# Tuning a Two-Helix Minibinder Against Protein bS6

The target is small ribosomal subunit protein bS6 from Chloroflexota.

Target sequence: MVSNYELIFIVHPSVSDEELAGEITKVSDLVAKLGGSTSEVTQWGRKKLAYPIKKSNEGNYVLAKIDLNPTKIGEFDSSLKMSNTVLRHLIVNPNN

Starting binder: QEREKESKEAMEFAKQIYYNVKQDGKLSSSEQRQILNIIRIVFEEYPDPAFKEFLKEVEKLMQ

The structures are computed models, and the effect of each sequence change is inferred from how a structure predictor judges the interface; nothing here was measured.

## Helix 1 beside target residues Lys48 to Tyr61

The first variant is R3Y/N20D/E31Q. In the starting binder, Arg3 has no steady contact with the target, and Glu31 only grazes the target's Thr42. Asn20, in helix 1, does more: its side chain hydrogen-bonds to the backbone of the target's Lys48 and to Tyr61, and lies against Tyr61. Swapping in these three edits is predicted to give a stronger binder of the target, so all three are carried forward as the reference. Asp20 keeps Tyr61, hydrogen-bonds to the backbone of the target's Ala50 instead of Lys48, and adds contact with Leu49. Binder Gln23 also gains a hydrogen bond to the backbone of Lys48. One plausible reason is that Asp20 brings a negative charge near the target's Lys47 and Lys48, though the three edits are not separated.

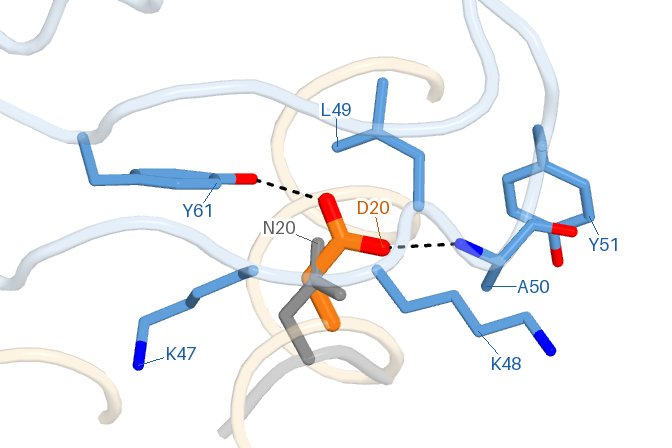
N20D in close-up, with the old side chain gray, the new one orange, and target residues Lys47 to Tyr51 and Tyr61 blue. These views use one predicted model apiece and draw its polar contacts as dashes; the text counts only contacts that most of the models share.

The next variant, D20A/I41T, alters both helices. Asp20 has the contacts just described; Ile41, in helix 2, lies against the target's Val92 and Pro94. In simulations of the complex, this variant is predicted to bind less favorably than the reference, which stays in place. Thr41 keeps both of its neighbors, but Ala20 is left with only slight contact to Lys48 and Tyr61. Binder Gln16 and Gln23 also lose contacts, with Ile53 and the Lys48 backbone respectively. Alanine has no side-chain group that can hydrogen-bond, which may account for much of the loss, though I41T came with it.

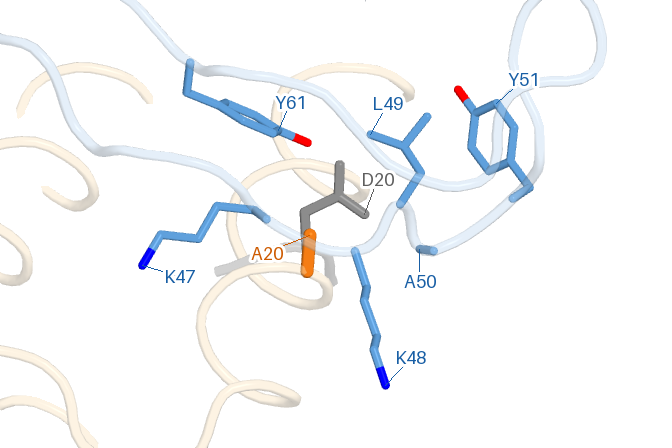
D20A, shown with target residues Lys47 to Tyr51 and Tyr61.

Q16H/D20N works on two nearby positions of helix 1 and restores the original Asn20. In the reference, the Gln16 side chain hydrogen-bonds to the backbone of the target's Tyr51 and packs against Tyr51 and Ile53. What is modeled in this case appears to impair binding to the target, and neither edit is kept. The binder settles in a shifted position: His16 now touches Leu49 and Ala50 and hydrogen-bonds to Tyr61, while Asn20 sits against Trp44 and Lys47. Losing the negative charge of Asp20 near the target's lysines may contribute, but the effect of His16 cannot be told apart from it.

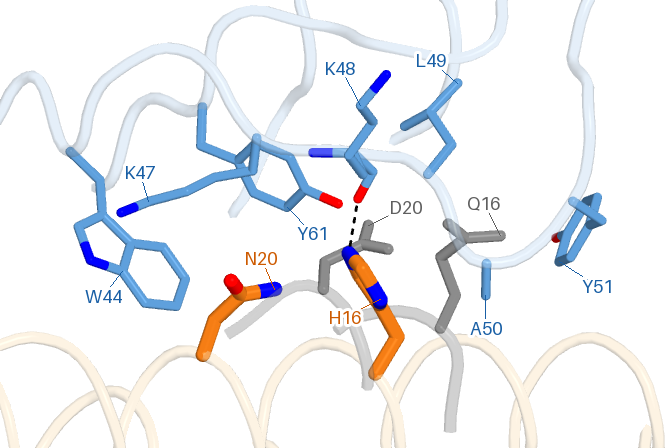
Q16H and D20N, shown with target residues Trp44, Lys47 to Tyr51 and Tyr61.

Q16N/D20P/L27A revisits both positions and adds one in the loop, where Leu27 makes only slight contact with the target's Lys47. Swapping in this set is predicted to leave a far weaker binder of the target, and the reference stands. The model finds no reliable placement for the changed residues, so there are no new contacts to interpret. Proline tends to disrupt a helix, and position 20 lies within helix 1, so D20P is a reasonable suspect, though not an isolated one.

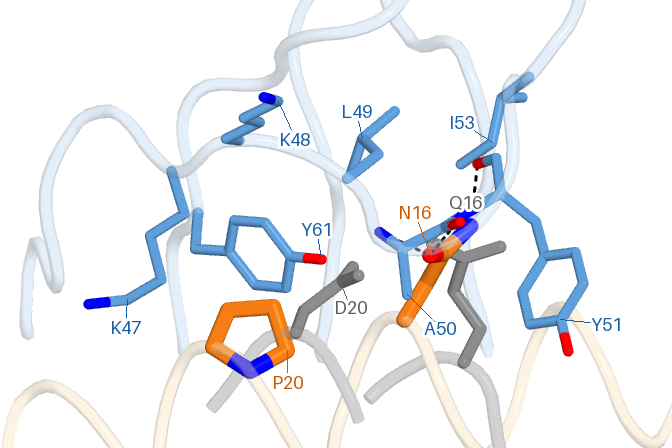
Q16N and D20P, shown with target residues Lys47 to Tyr51, Ile53 and Tyr61.

## From target Arg88 to the loop at Asn96

E9P/L27F/E45I spreads its edits along the binder. Glu9, in helix 1, makes a hydrogen bond through its own backbone to the target's Arg88. Leu27 lightly touches Lys47, and Glu45, in helix 2, lightly touches Asn96. In simulations, the variant is predicted to bind less favorably than the reference, and its edits are dropped. Pro9 retains the backbone hydrogen bond, Phe27 finds no steady partner, and Ile45 packs against Asn96. Binder Gln31 and Gln34 even gain contact with the target's Trp44. One possible reason is strain from placing a proline in helix 1, but the contacts themselves do not show the cause.

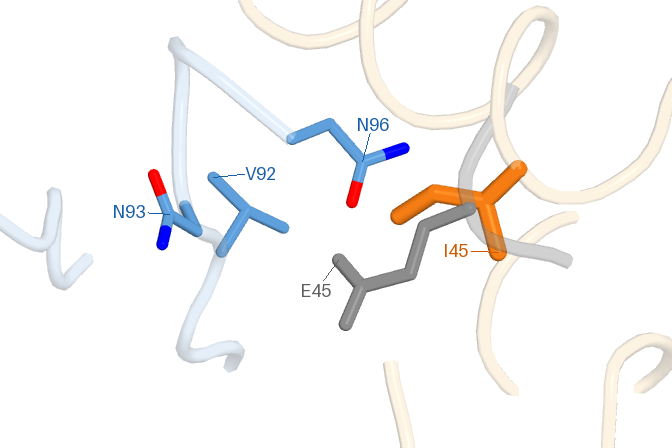
E45I, shown with target residues Val92, Asn93 and Asn96.

E9F/Q16K returns to helix 1. The old residues are Glu9, with its backbone link to the target's Arg88, and Gln16, held at Tyr51 and Ile53. What is modeled here appears to impair binding, so the reference is unchanged. Yet Phe9 packs against the target's Arg88 and Leu90, Lys16 reproduces the contacts of Gln16, and binder Gln34 gains a hydrogen bond to Trp44. The contacts do not explain the result. Between them, the edits remove a negative charge and add a positive one on the helix that faces Arg88, which may matter.

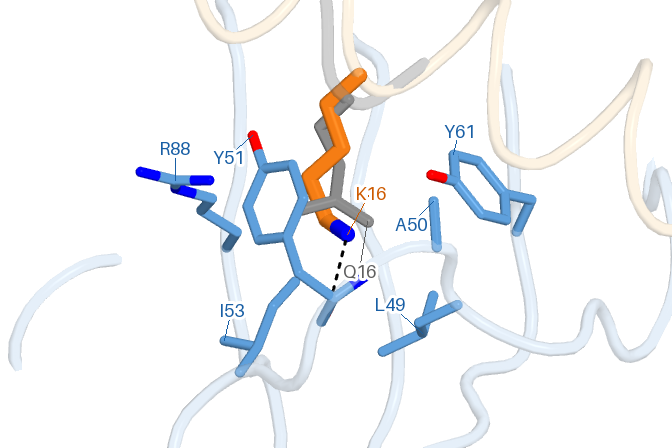
Q16K, shown with target residues Leu49 to Tyr51, Ile53, Tyr61 and Arg88.

E9L/E12R/Q16E changes three residues on helix 1. Besides the roles of Glu9 and Gln16 already described, Glu12 lies close to the target's Arg88 without firm contact. Swapping in the trio is predicted to leave a weaker binder of the target, and it is set aside. None of the three new residues is placed with confidence. Arg12 would put a positive charge near the positive Arg88, a likely source of repulsion, but the other two edits could share the blame.

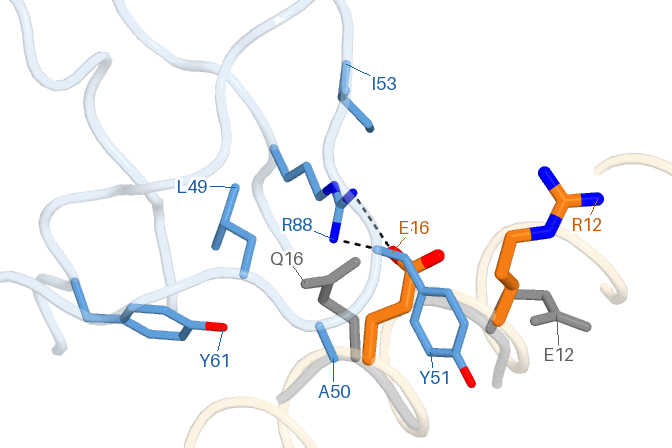
Q16E and E12R, shown with target residues Leu49 to Tyr51, Ile53, Tyr61 and Arg88.

Y19E/D24N/I41R touches helix 1, the loop and helix 2. Tyr19 brushes the target's Ala50 and Tyr51, Asp24 forms a salt bridge with Lys47, and Ile41 packs against Val92 and Pro94. In simulations of the complex, this variant is predicted to bind about as favorably as the reference, which is retained. Asn24 gives up the salt bridge but packs against Lys47 and Lys48 and hydrogen-bonds to the Lys48 backbone. Arg41 still covers Val92 and Pro94, perhaps because the carbon chain of arginine can stand in for part of the isoleucine.

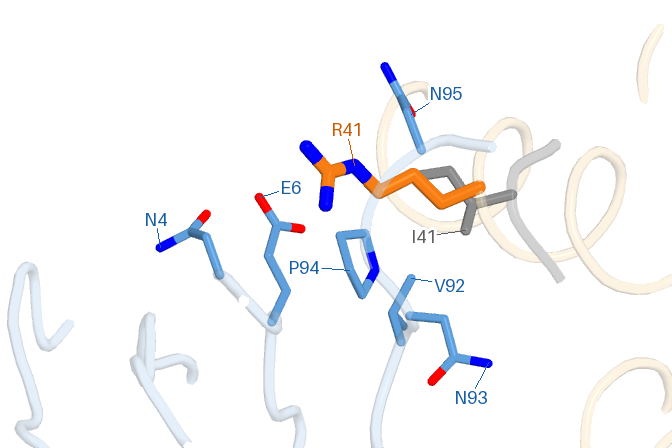
I41R, shown with target residues Asn4, Glu6 and Val92 to Asn95.

## Helix 2 against Ile8, Leu90 and Val92

I38E/E45G lies wholly in helix 2. Ile38 packs against the target's Ile8, and Glu45 is in slight contact with Asn96. What is modeled appears to impair binding severely, and the reference is kept. Neither new residue has a dependable position. The likely reason is that Glu38 would set a charged group against a greasy isoleucine, although glycine at position 45 may also loosen the helix.

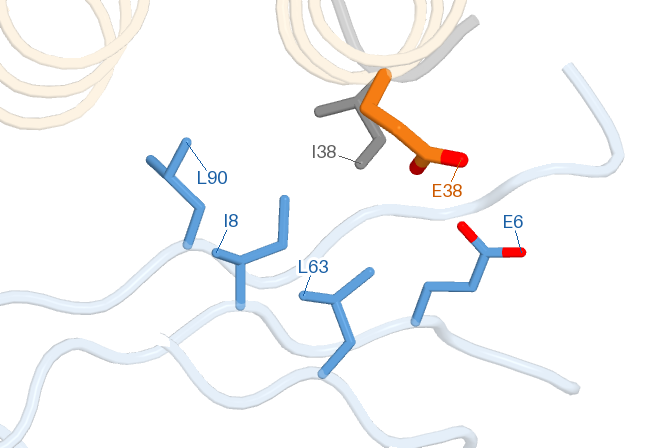
I38E, shown with target residues Glu6, Ile8, Leu63 and Leu90.

E12Q/V42Y pairs the two helices. Glu12 sits near the target's Arg88, and Val42 lightly touches Leu90 and Val92. Swapping in both edits is predicted to leave a far weaker binder, and they are not carried forward. The modeled placement of both residues is unreliable. Tyrosine is much larger than valine, so crowding at position 42 is a fair guess, with the lost negative charge at position 12 as a second candidate.

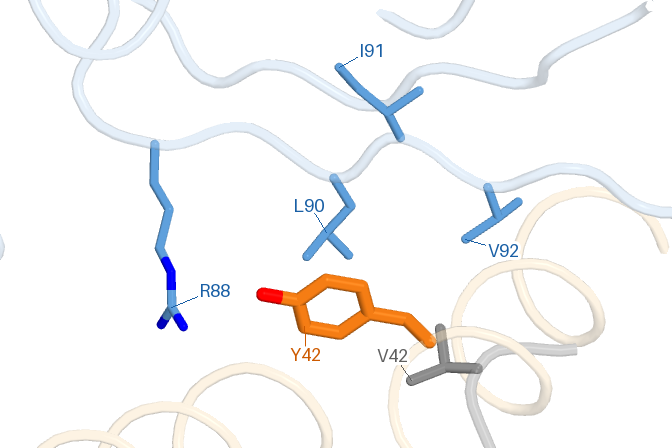
V42Y, shown with target residues Arg88 and Leu90 to Val92.

Q16R/I38F combines the Tyr51 contact point on helix 1 with the Ile8 contact point on helix 2. Gln16 hydrogen-bonds to the Tyr51 backbone, and Ile38 packs against Ile8. In simulations, the variant is predicted to bind far less favorably than the reference, which remains. Once more, the model commits to no position for either residue. Both replacements are larger than the originals, so poor fit is a plausible reason, but the two edits cannot be ranked.

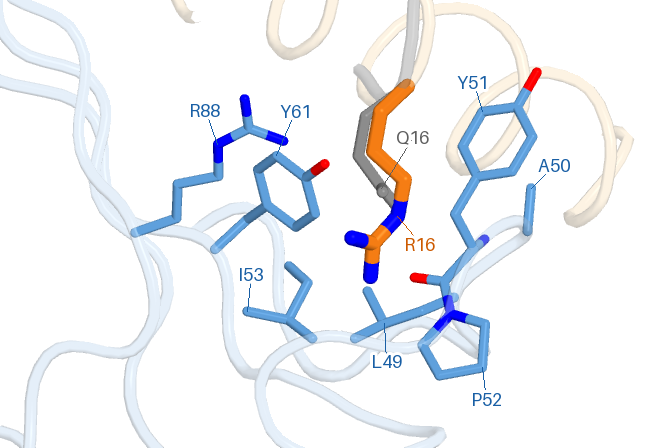
Q16R, laid onto the earlier design's pose, shown with target residues Leu49 to Ile53, Tyr61 and Arg88.

Q34G/V42I makes two changes in helix 2. Gln34 has slight contact with the target's Trp44 and Leu63, and Val42 has slight contact with Leu90 and Val92. What is modeled appears to impair binding, and the reference is unaltered. Ile42 touches the same residues as before, Gly34 touches nothing steadily, and binder Gln31 gains contact with Trp44. Glycine makes a helix more flexible and offers no side chain to Trp44, which may be the cause.

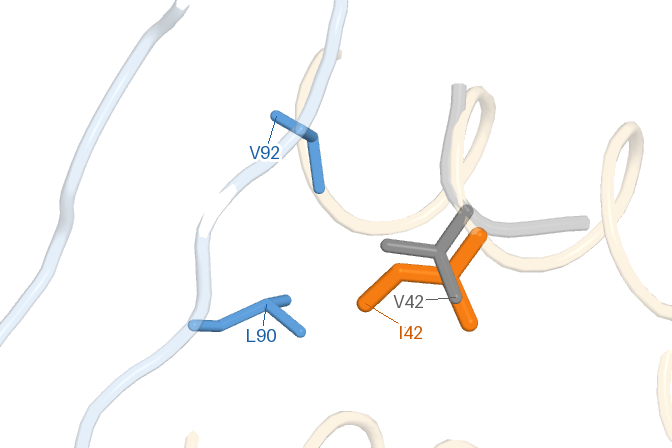
V42I, shown with target residues Leu90 and Val92.

## The Lys47 loop and the end of helix 2

Y19F/D20E/L27Q changes Tyr19, which grazes the target's Ala50 and Tyr51; Asp20, which hydrogen-bonds to the Ala50 backbone and Tyr61; and Leu27, which is barely in reach of Lys47. Swapping in these edits is predicted to leave a weaker binder of the target, so the reference keeps all three original residues. No trustworthy pose emerges for the new ones. Glu20 preserves the negative charge but is longer than aspartate, so the fit near Ala50 may suffer; the other edits remain possible contributors.

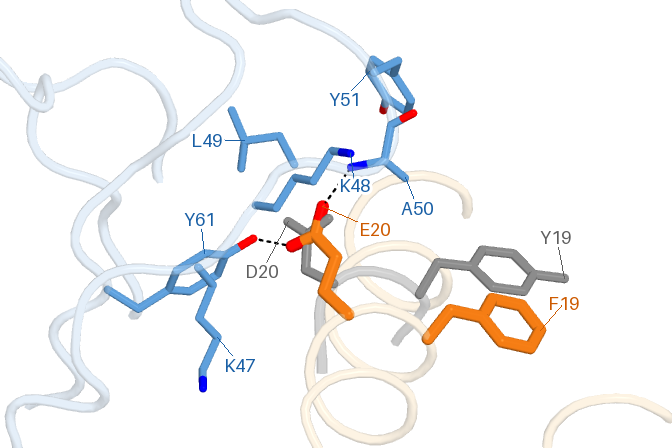
D20E and Y19F, shown with target residues Lys47 to Tyr51 and Tyr61.

S7A/E45M edits one residue in each helix. Ser7 has no steady contact with the target, and Glu45 only skims Asn96. In simulations of the complex, the variant is predicted to bind more favorably than the reference and replaces it, with both edits carried forward. Ala7 still touches nothing steadily, while Met45 packs against the target's Val92. Binder Ile17 and Gln31 also gain contact with Trp44, and Val21 with Lys47. A nonpolar methionine suits Val92 better than a charged glutamate would, a likely but unisolated reason.

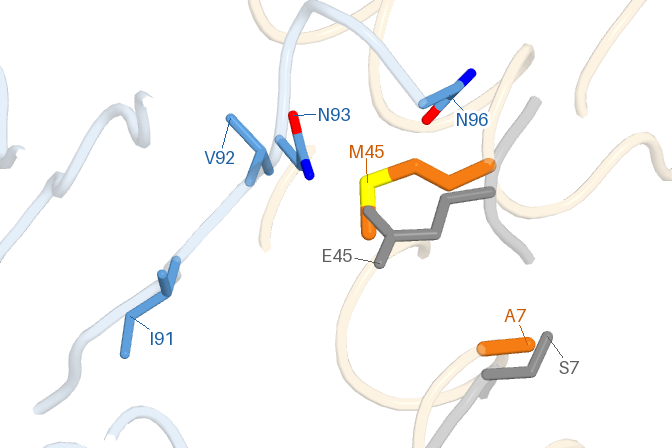
E45M and S7A, shown with target residues Ile91 to Asn93 and Asn96.

D24N/Q34M starts from this new reference. Asp24 forms its salt bridge with the target's Lys47, and Gln34 packs against Leu63. What is modeled appears to impair binding, and neither edit is kept. Asn24 again touches Lys47 and Lys48 and hydrogen-bonds to the Lys48 backbone, while Met34 packs against both Trp44 and Leu63. The contacts offer no clear explanation: D24N was part of a variant predicted to be neutral, and Met34 appears to gain a neighbor.

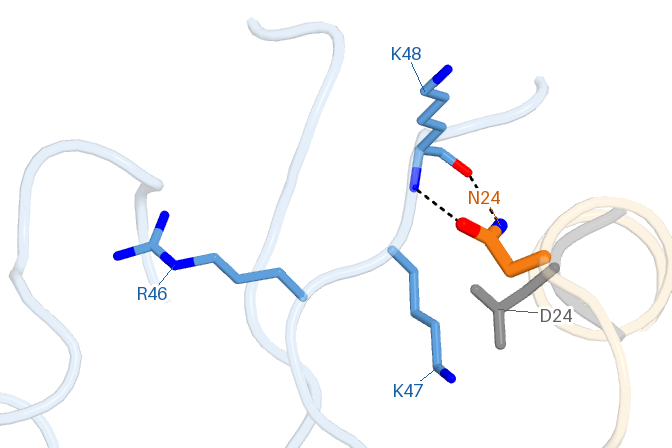
D24N, shown with target residues Arg46 to Lys48.

D24Y/E44Q alters the loop again, where Asp24 holds its salt bridge to Lys47, along with Glu44 in helix 2, which has a faint contact with the target's Asn96. Swapping in this pair is predicted to leave a weaker binder, and the reference holds. Tyr24 packs against Lys47 and hydrogen-bonds to the Lys48 backbone, but Gln44 has no steady partner. Elsewhere, binder Gln16 loses a hydrogen bond to Arg88, and Tyr19 loses its packing on Tyr51. Replacing a small, negative residue with a bulky, uncharged one beside Lys47 may be part of the reason.

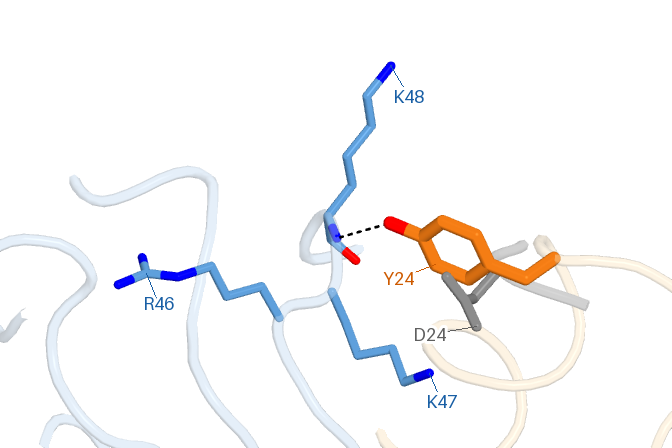
D24Y, shown with target residues Arg46 to Lys48.

## Phe13 and the edge at Pro94 to Asn96

F13K/E44G alters a central residue of helix 1 and one in helix 2. Phe13 packs against the target's Ile10, Arg88, His89 and Leu90; Glu44 is loosely near Asn96. In simulations, the variant is predicted to bind less favorably than the reference, so Phe13 and Glu44 remain. Lys13 keeps Arg88 and Leu90 and hydrogen-bonds to the His89 backbone, but loses its packing on Ile10. Gly44 stays loosely near Asn96. A positive lysine beside the positive Arg88 is a probable drawback, though E44G was changed at the same time.

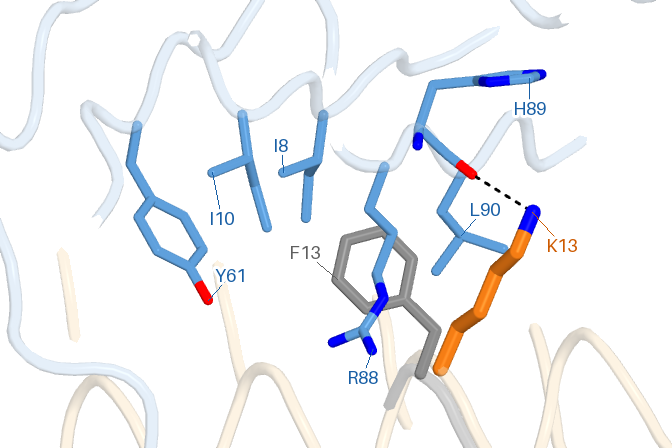
F13K, shown with target residues Ile8, Ile10, Tyr61 and Arg88 to Leu90.

E6R/E44R reverses the charge at two positions. Binder Glu6 has no steady contact in the reference, and Glu44 is only near the target's Asn96. What is modeled appears to enhance binding to the target, and both edits enter the new reference. Arg6 still lacks a steady partner, but Arg44 hydrogen-bonds to the backbone of Pro94 and Asn96 and packs against Asn96. Arginine is long and rich in hydrogen-bonding groups, which probably lets it use this polar edge; any contribution from Arg6 is unseen.

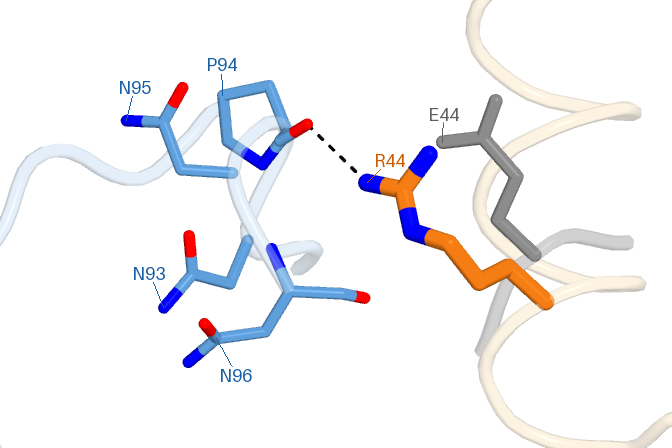
E44R, shown with target residues Asn93 to Asn96.

Q23G/Q34A/I41A trims three side chains. Gln23, in the loop, hydrogen-bonds to the backbone of the target's Lys48; Gln34 hydrogen-bonds to Trp44 and packs against Trp44 and Leu63; Ile41 packs against Val92 and Pro94. Swapping in all three is predicted to leave a stronger binder of the target, and they are carried forward. Gly23 makes no steady contact, Ala34 keeps only Trp44, and Ala41 keeps only Val92. Binder Glu9 regains its backbone hydrogen bond to Arg88, and Val21 now packs against Tyr61. Since the edited residues themselves lose contacts, the contacts do not explain the gain.

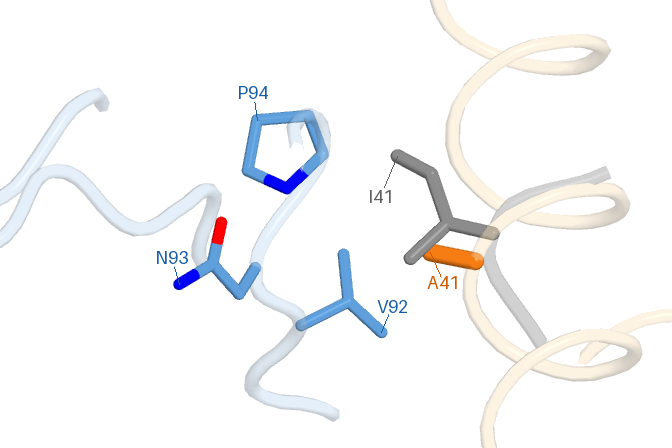
I41A, shown with target residues Val92 to Pro94.

This last variant is the overall best, and it is predicted to bind far better than the starting design.

Final binder: QEYEKRAKEAMEFAKQIYYDVKGDGKLSSSQQRAILNIIRAVFRMYPDPAFKEFLKEVEKLMQ

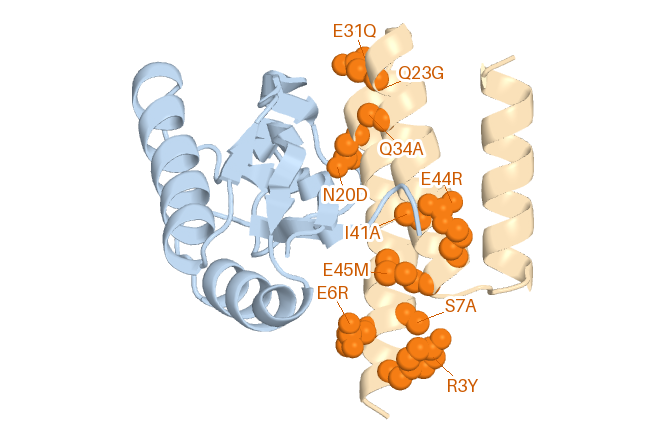
The whole final complex, with the target pale blue, the binder pale orange, and side chains that differ from the start as orange spheres.

## What this target wants from a binder

The predictions favor a helix 1 that presents phenylalanine at position 13, set among the target's Ile10, Arg88, His89 and Leu90. They favor glutamine at 16, where every replacement tried appears in a weaker variant, and aspartate at 20, where alanine, asparagine, proline and glutamate all do. These edits always came in company, so the preferences are consistent rather than proven. Glutamate at 9 and 12, near Arg88, also seems worth keeping.

On helix 2, position 38 favors isoleucine against the target's Ile8, and position 42 appears to favor valine. Alanine is acceptable at 34 and 41, beside Trp44 and Val92. Toward the helix's end, arginine at 44 suits the exposed backbone of Pro94 and Asn96, and methionine at 45 suits Val92.

What to avoid, as far as the predictions go, is proline within helix 1, added positive charge near Arg88, and a charged or larger aromatic residue at 38. Position 24 is less settled: asparagine appears in one neutral variant and one weaker one. A new contact is also no guarantee of a gain, since several variants predicted to be weaker made them and the final one gave some up.